The binder studied here covers a patch made from two distant parts of its target's chain: a strand and adjoining loops near the N-terminus, and a loop rich in methionine and proline near the C-terminus. The target is a cupin type-2 domain-containing protein from Chloroflexota, or possibly one domain of it.

Target sequence: MKVQNYRQVKNIIAGSGVTMRVVAGPAEKAPNFVMRVFEIEKGSATPLHTHPWEHEIFIVSGKGVVRGAGRESPLQEGDAVTVLPGEQHSFLNTGRDIFRLICVVPLVDGKMPGMPARD

Starting design, an 81-residue minibinder: QERRRFTREEREKFRKGLEEGEELLEEMKERGYSEEEREAYRSTREEILDYLENPEAYEGYDVEYFIILYYALEEARKLLQ

Co-folded model of the target and the binder:
Amino acid sequence: MKVQNYRQVKNIIAGSGVTMRVVAGPAEKAPNFVMRVFEIEKGSATPLHTHPWEHEIFIVSGKGVVRGAGRESPLQEGDAVTVLPGEQHSFLNTGRDIFRLICVVPLVDGKMPGMPARD
Amino acid sequence: QERRRFTREEREKFRKGLEEGEELLEEMKERGYSEEEREAYRSTREEILDYLENPEAYEGYDVEYFIILYYALEEARKLLQ
């Protein structure tokens, strides 16, 4: 069993105004899932994209929206989001503070999948 | 799913693009980027370089992860021009 605070985990650029920490996954030899913590700066968004694996997301703090396929849903602390394989999506910070979320993805062929660029 | 590998040309391009990292970090500081933003840039650059030199340490990572990280850094660098 391993316990660590996400603030101790290396923070990696994942897009303009977007960073990511891999807080549980391949380094811990977890066999099924990778947990990442994303932080999105005010006014910034993740790239609008699709991919053949799902996201399971939980909003830790802040406010934003999830966008895709001509739709937009508001998000706040405590919301859970399911993004199915092939669903277009982007997360935008619409608040004044950092928009922080947990994002869980499956391992694909035993590996953490890439973060696709904007469509 | 078939996984692609870095070509020799891609590896060299990424190394050359990352070699200017210290100058860019100083420019980010002069332009008012936060310590957190600069540290994220440094950590990302170091992870890609470490992958290029020690790929066995990253067996649990898809190669596309590092390609995407490189282009994320390129986008950040373009904002400084």

All structures and binding effects here are computed, not measured.

At the start, the binder's helix 2 lies along target Lys10, Ile12 and Ile13. The loop after it forms backbone hydrogen bonds with target Lys111 and Met112, and helix 3 rests against target Ile12, Met20 and the stretch from Met112 to Pro116. Each step mutates the baseline, meaning the best design so far, and is judged against it.

## Step 1: I68D

The prediction for I68D is a large improvement. In helix 3, Ile68 packs against target Gly114, Met115 and Pro116. Aspartate keeps only the Met115 contact but adds a hydrogen bond to that residue's backbone. A short carboxylate is a good acceptor for an exposed backbone NH, which probably outweighs the lost packing. Asp68 enters the baseline.

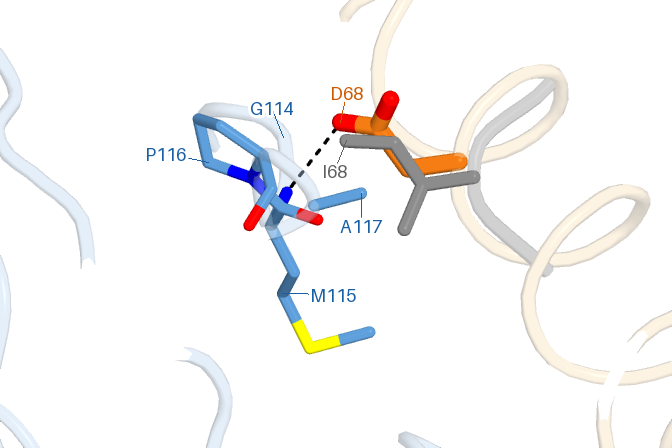
I68D beside target Gly114, Met115 and Pro116, with the old side chain gray, the new one orange and the target's residues blue. Throughout, dashed lines are the polar contacts of just the one model drawn; the text goes by what most predictions agree on, which may be fewer bonds.

## Step 2: A40D/L79F

A40D/L79F is worth a look because it severely impairs predicted binding. Ala40 in helix 2 grazes target Asn11, Ile13 and Thr19, while Leu79 in helix 3 just reaches target Ser16. The variant has no reliable placement on the target. A charge beside the nonpolar isoleucine may be costly, though the bulkier phenylalanine could also be responsible. The baseline stands.

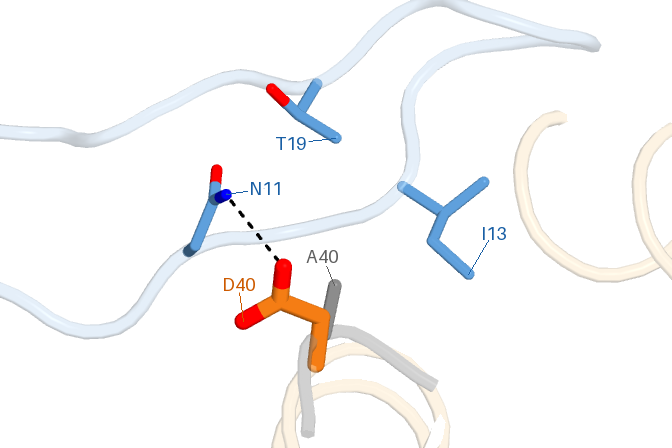
A40D near target Asn11, Ile13 and Thr19.

## Step 3: T44Y/D68I

Our model estimates that T44Y/D68I greatly diminishes binding. Thr44 in helix 2 packs against target Ile12 and Ile13 and hydrogen-bonds to the Ile13 backbone, a dual role that a long aromatic side chain is unlikely to fill. D68I also undoes the earlier gain. No dependable complex emerges, and neither mutation is kept.

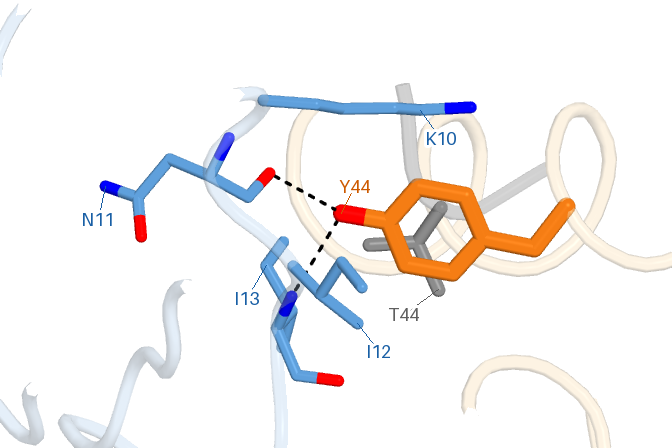
T44Y against target Lys10, Asn11, Ile12 and Ile13.

## Step 4: Y61W/D62A/E64Q

For Y61W/D62A/E64Q, the forecast is a major setback. In the binder's loop, Tyr61 touches target Pro26 and Met112, and Asp62 pairs backbone to backbone with Met112. Glu64 in helix 3 only brushes target Gly114. Tryptophan might crowd the site or alanine might unsettle the loop, but the variant's position is too uncertain to tell. All three are dropped.

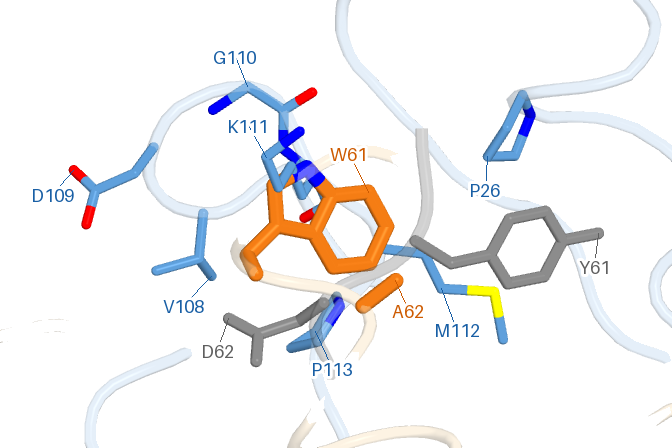
Y61W and D62A near target Pro26, Lys111 and Met112, with the variant laid onto the earlier design's pose.

## Step 5: A40K/D62E

A40K/D62E is instructive because it sharply weakens modelled binding. The variant finds no convincing fit and is discarded. Both charges have now accompanied a loss at binder position 40, hinting that the spot beside target Ile13 prefers something small and neutral. Yet the longer glutamate could also disturb the loop's backbone bond to target Met112.

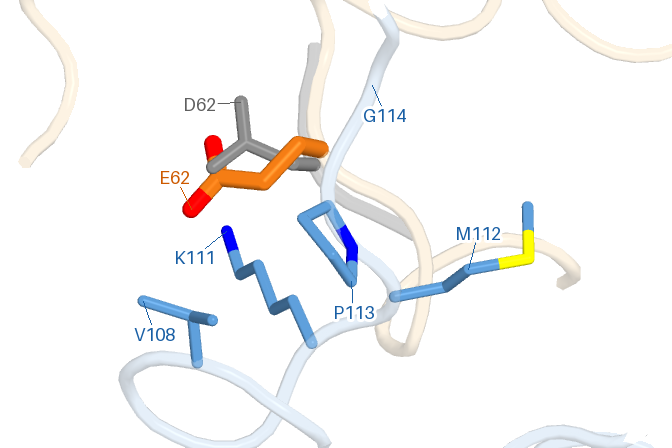
D62E beside target Lys111, Met112, Pro113 and Gly114.

## Step 6: R3D/G60W/D68I

Our model estimates a steep drop in binding for R3D/G60W/D68I. Arg3, near the binder's N-terminus, lies against the like charge of target Lys111, so aspartate looks sensible there. However, Gly60 bonds to the target Met112 backbone, and tryptophan may not adopt the shape that glycine allows. Asp68 is lost as well. The docking becomes unreliable, hiding any benefit of the charge reversal, and the baseline stays.

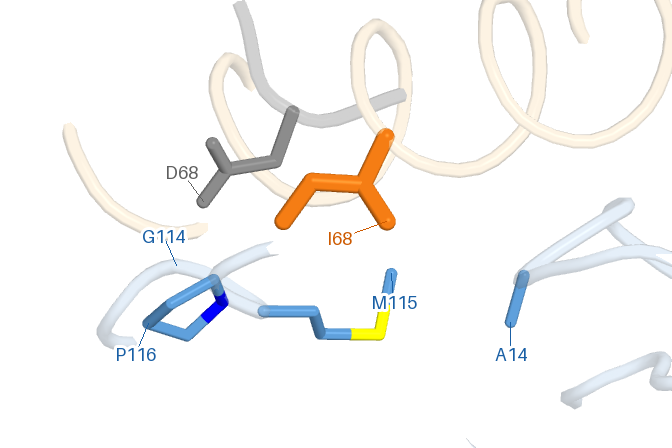
D68I near target Gly114, Met115 and Pro116, with the variant laid onto the earlier design's pose.

## Step 7: E36D/Y41M/Y61F

The predicted result of E36D/Y41M/Y61F is a large setback. In helix 2, Glu36 sits near the like charge of target Glu39, and Tyr41 packs against target Ile13. The mutations keep that charge, trade the Tyr41 ring for a flexible chain, and remove the hydroxyl from Tyr61. These modest changes together leave no trustworthy complex, and none is retained.

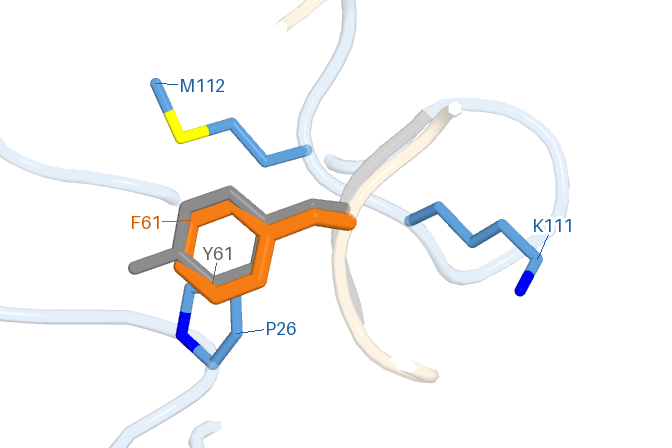
Y61F beside target Pro26, Lys111 and Met112.

## Step 8: E47D/D68H/L73I

E47D/D68H/L73I deserves attention because it lowers predicted binding. Asp47 in helix 2 preserves the glutamate's salt bridge to target Lys10. His68 still packs against target Met115 and hydrogen-bonds to the backbones of both Met115 and Ala14. In helix 3, Ile73 loses the leucine's light touch on target Ile13, while binder Ala72 picks up that residue. These contacts do not explain the decline. The baseline is unchanged.

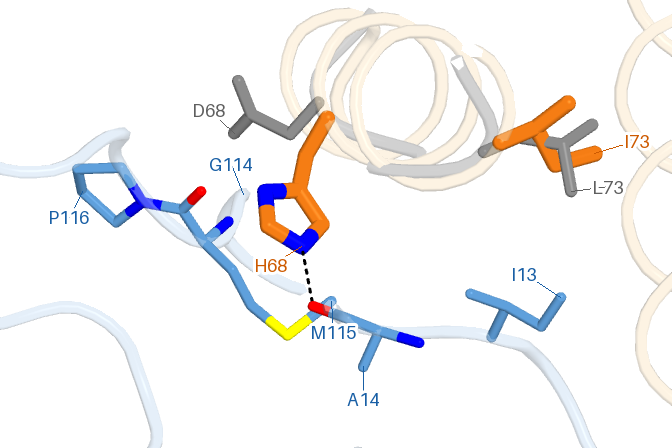
D68H and L73I with target Ile13, Ala14 and Met115.

## Step 9: Y61L

Our model estimates that Y61L cuts binding drastically. The variant cannot be placed with confidence and is set aside. This single mutation isolates Tyr61: leucine is hydrophobic but apparently cannot replace the ring against target Pro26 and Met112. Tryptophan and phenylalanine also appear in losing variants, so tyrosine's particular size and hydroxyl may both matter.

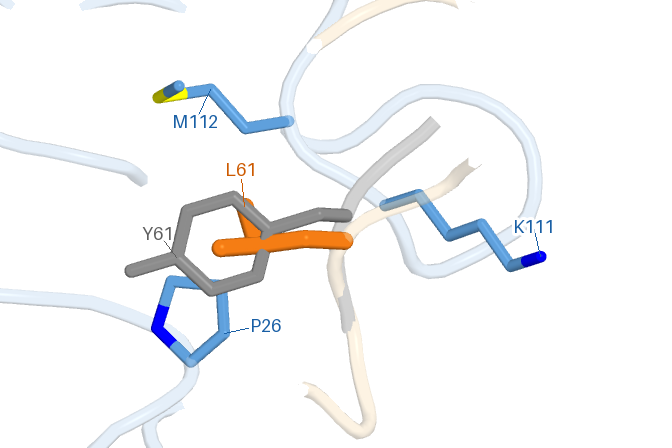
Y61L near target Pro26, Lys111 and Met112.

## Step 10: Y33V/S43N/Y51F

In summary, Y33V/S43N/Y51F is a predicted improvement. Ser43 in helix 2 only skims the target, whereas Asn43 packs against target Lys10 and hydrogen-bonds to the Asn11 backbone. Packing on target Ile13 also shifts from binder Tyr41 to Ala40. Loop position 33 and helix 2 position 51 make no lasting target contact before or after. The amide's longer reach is a plausible cause, though it is not tested alone. All three join the baseline.

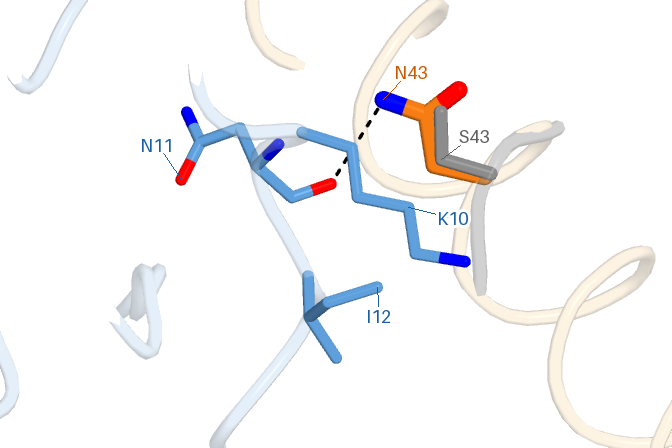
S43N against target Lys10, Asn11 and Ile12.

## Step 11: E59L/D68E

E59L/D68E is of interest because it impairs computed binding. In the loop, Glu59 uses its backbone to hydrogen-bond to target Lys111, which Leu59 scarcely meets. Glu68 packs against target Gly114 and Met115 but lacks the aspartate's hydrogen bond. The charge at 68 is unchanged, so the extra methylene may misplace the carboxylate. Either lost bond could account for the result, and the pair is rejected.

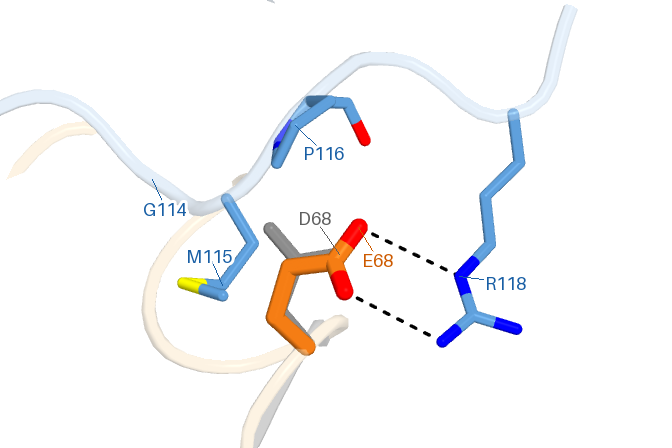
D68E beside target Gly114, Met115 and Pro116.

## Step 12: N43L/E59W

Our model estimates that N43L/E59W strongly diminishes binding. Leucine resembles asparagine in size but has no amide to offer the target Asn11 backbone. Tryptophan puts a large ring where Glu59 meets target Lys111. With no credible complex to inspect, their effects cannot be separated, and the baseline remains.

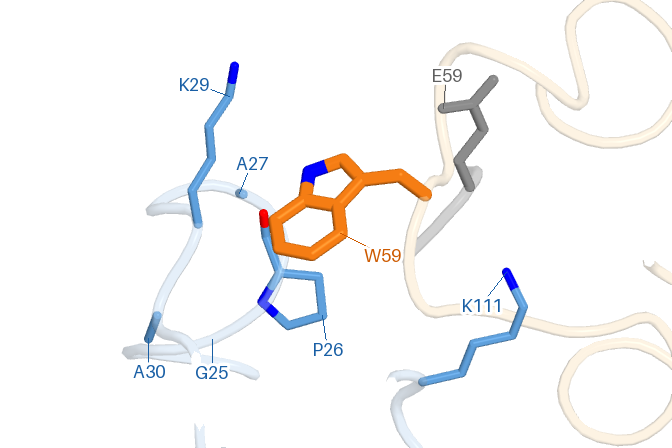
E59W near target Pro26, Lys29 and Lys111, with the variant laid onto the earlier design's pose.

## Step 13: N43Q/Y65F

The outlook for N43Q/Y65F is a large predicted setback. Gln43 keeps the asparagine's contacts. In helix 3, Phe65 keeps the tyrosine's packing against target Met20, Met112 and Met115 and adds Ile12. Binder Ala40, however, loses target Asn11 and Ile13, and binder Tyr41 regains Ile13. The longer glutamine may shift helix 2, or the missing hydroxyl may matter, but the contacts hardly explain so large a loss. Neither is adopted.

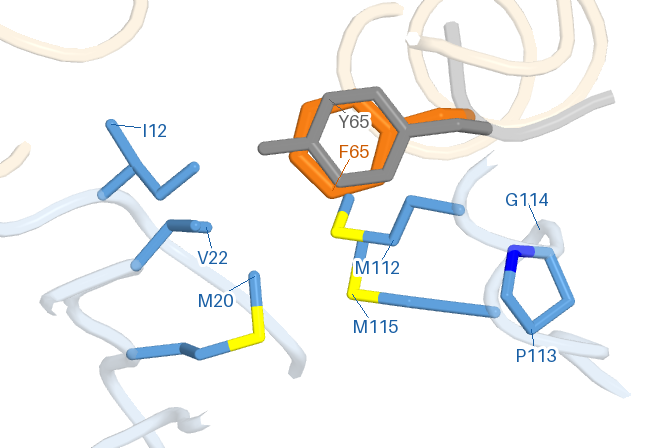
Y65F among target Ile12, Met20, Met112 and Met115.

## Step 14: N43L/E59R/D62K

N43L/E59R/D62K merits a look because it badly damages expected binding. Position 43 again loses its amide, and two acidic loop residues turn basic near target Lys111. Repulsion from that lysine could disrupt the neighboring backbone bonds, though this is only an inference from a variant with no reliable placement. It goes no further.

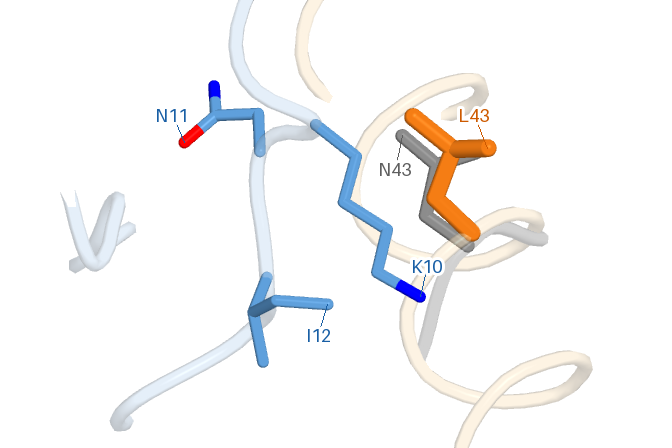
N43L near target Lys10, Asn11 and Ile12, with the variant laid onto the earlier design's pose.

## Step 15: R3W/E37N/D68Y

Our model estimates that R3W/E37N/D68Y reduces binding. Trp3 loses the arginine's contact with target Lys111. In helix 2, Asn37 turns a like-charge encounter with target Glu41 into a hydrogen bond. Tyr68 packs against target Ala14 and Met115, but its backbone partner is now Ala14 rather than Met115. Target Ile13 loses binder Ala40 and Leu73 while gaining Tyr41. These rearrangements may outweigh the relief of repulsion, and the baseline holds.

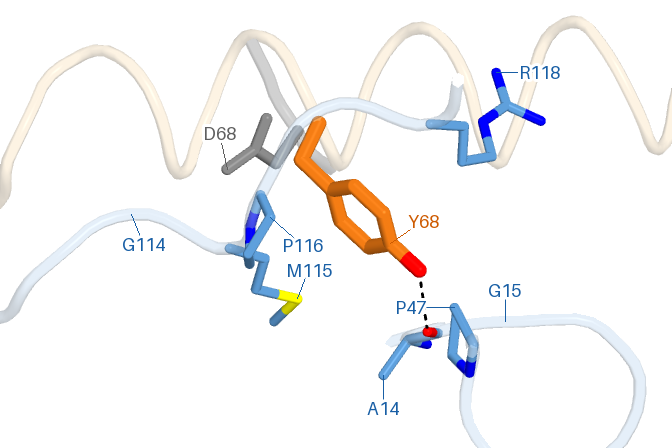
D68Y with target Ala14, Gly114, Met115 and Pro116.

## Step 16: D62S

D62S comes out as a neutral change in the prediction. Serine preserves the backbone pairing with target Met112 and adds a further hydrogen bond to that backbone. The negative charge therefore seems dispensable here, provided the loop keeps its shape. With no clear gain, the baseline keeps Asp62.

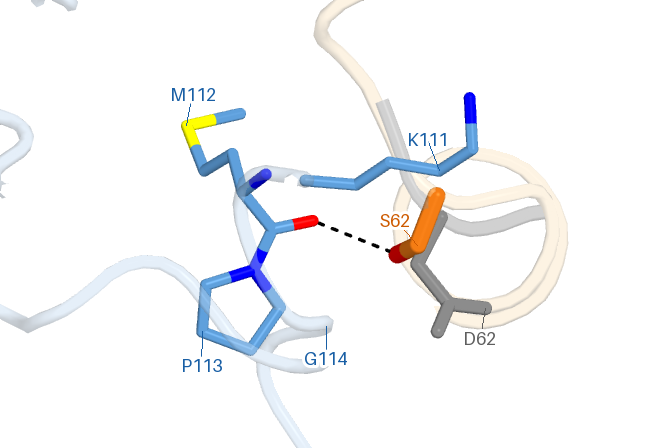
D62S beside target Lys111, Met112, Pro113 and Gly114.

## Step 17: E2R/D62S/A76G

E2R/D62S/A76G is worth a look because it improves predicted binding. Ser62 bonds as it does alone. Position 2 has no steady target contact either way, and Gly76 in helix 3 gives up the alanine's faint contact with target Ile13. New hydrogen bonds appear elsewhere: binder Ser34 to target Glu41, the binder Glu36 backbone to target Asn11, and binder Glu37 to the target Gly17 backbone. Since D62S alone is neutral, the gain probably needs one or both companions, perhaps to let helix 2 settle closer. All three are carried forward.

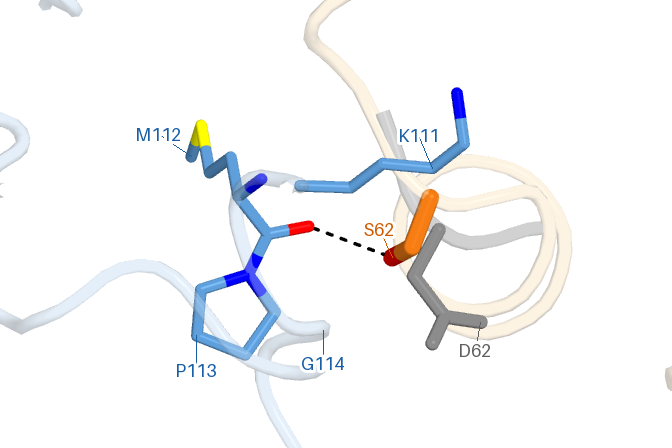
D62S, the loop mutation in this set, next to target Lys111, Met112 and Pro113.

## Step 18: G21V/R45M

Our model estimates that G21V/R45M boosts binding. Neither position 21 in helix 1 nor position 45 in helix 2 steadily touches the target, before or after, so contacts offer no explanation. Replacing a flexible glycine in a helix and adding nonpolar side chains may firm up the binder's own fold. Both are kept.

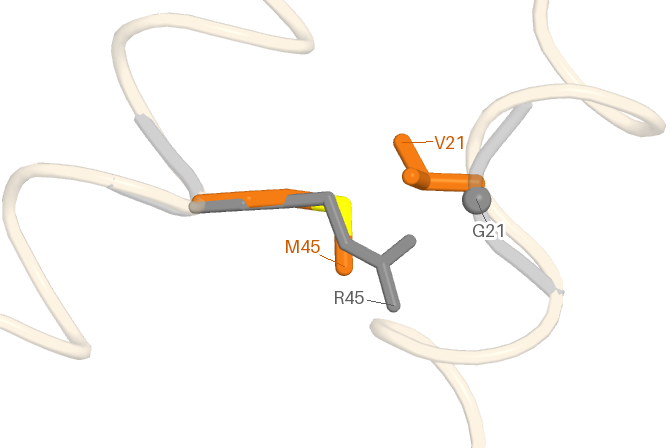
G21V and R45M, with no target residue close enough to be drawn.

## The resulting design and its lessons

The best design carries E2R/G21V/Y33V/S43N/R45M/Y51F/D62S/I68D/A76G. It has a confidently modelled interface and is predicted to bind far better than the start.

Final sequence: QRRRRFTREEREKFRKGLEEVEELLEEMKERGVSEEEREAYRNTMEEILDFLENPEAYEGYSVEYFIDLYYALEEGRKLLQ

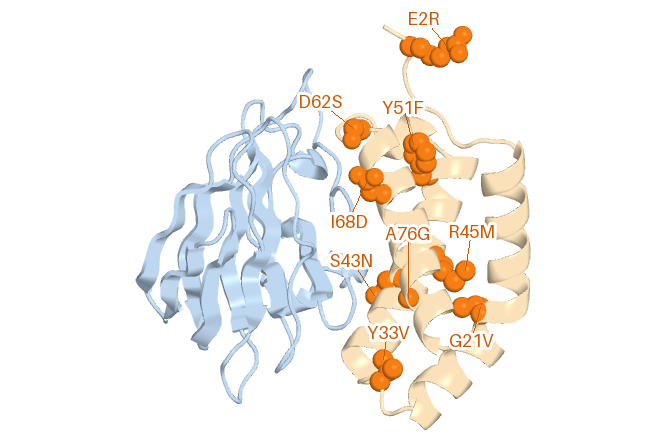
The whole final complex, with the target pale blue, the binder pale orange and side chains that differ from the start as orange spheres.

The predictions favor a binder that combines nonpolar packing with hydrogen bonds to the target's backbone. Along the target's N-terminal strand, they favor a small Ala40 against Ile13, the amide of Asn43 at Asn11, and Thr44 both packing and bonding at Ile12 and Ile13. Binder Leu69 and Leu73 help cover those two isoleucines.

At the target's C-terminal loop, they favor Glu59, Gly60 and an aspartate or serine at 62, presenting the binder's backbone to Lys111 and Met112. Binder Tyr61 covers target Pro26 and Met112, and Tyr65 lies among three target methionines. The short carboxylate of Asp68 meets the target Met115 backbone. Single mutations give the firmest support to Asp68 and Tyr61, while most other preferences rest on combined changes.

The predictions argue against replacing either of those two residues and, more tentatively, against charge at 40, bulk at 44, 59 or 60, leucine at 43, and basic residues in the contacting loop. Extra contacts do not guarantee stronger predicted binding, and changes away from the interface can improve it.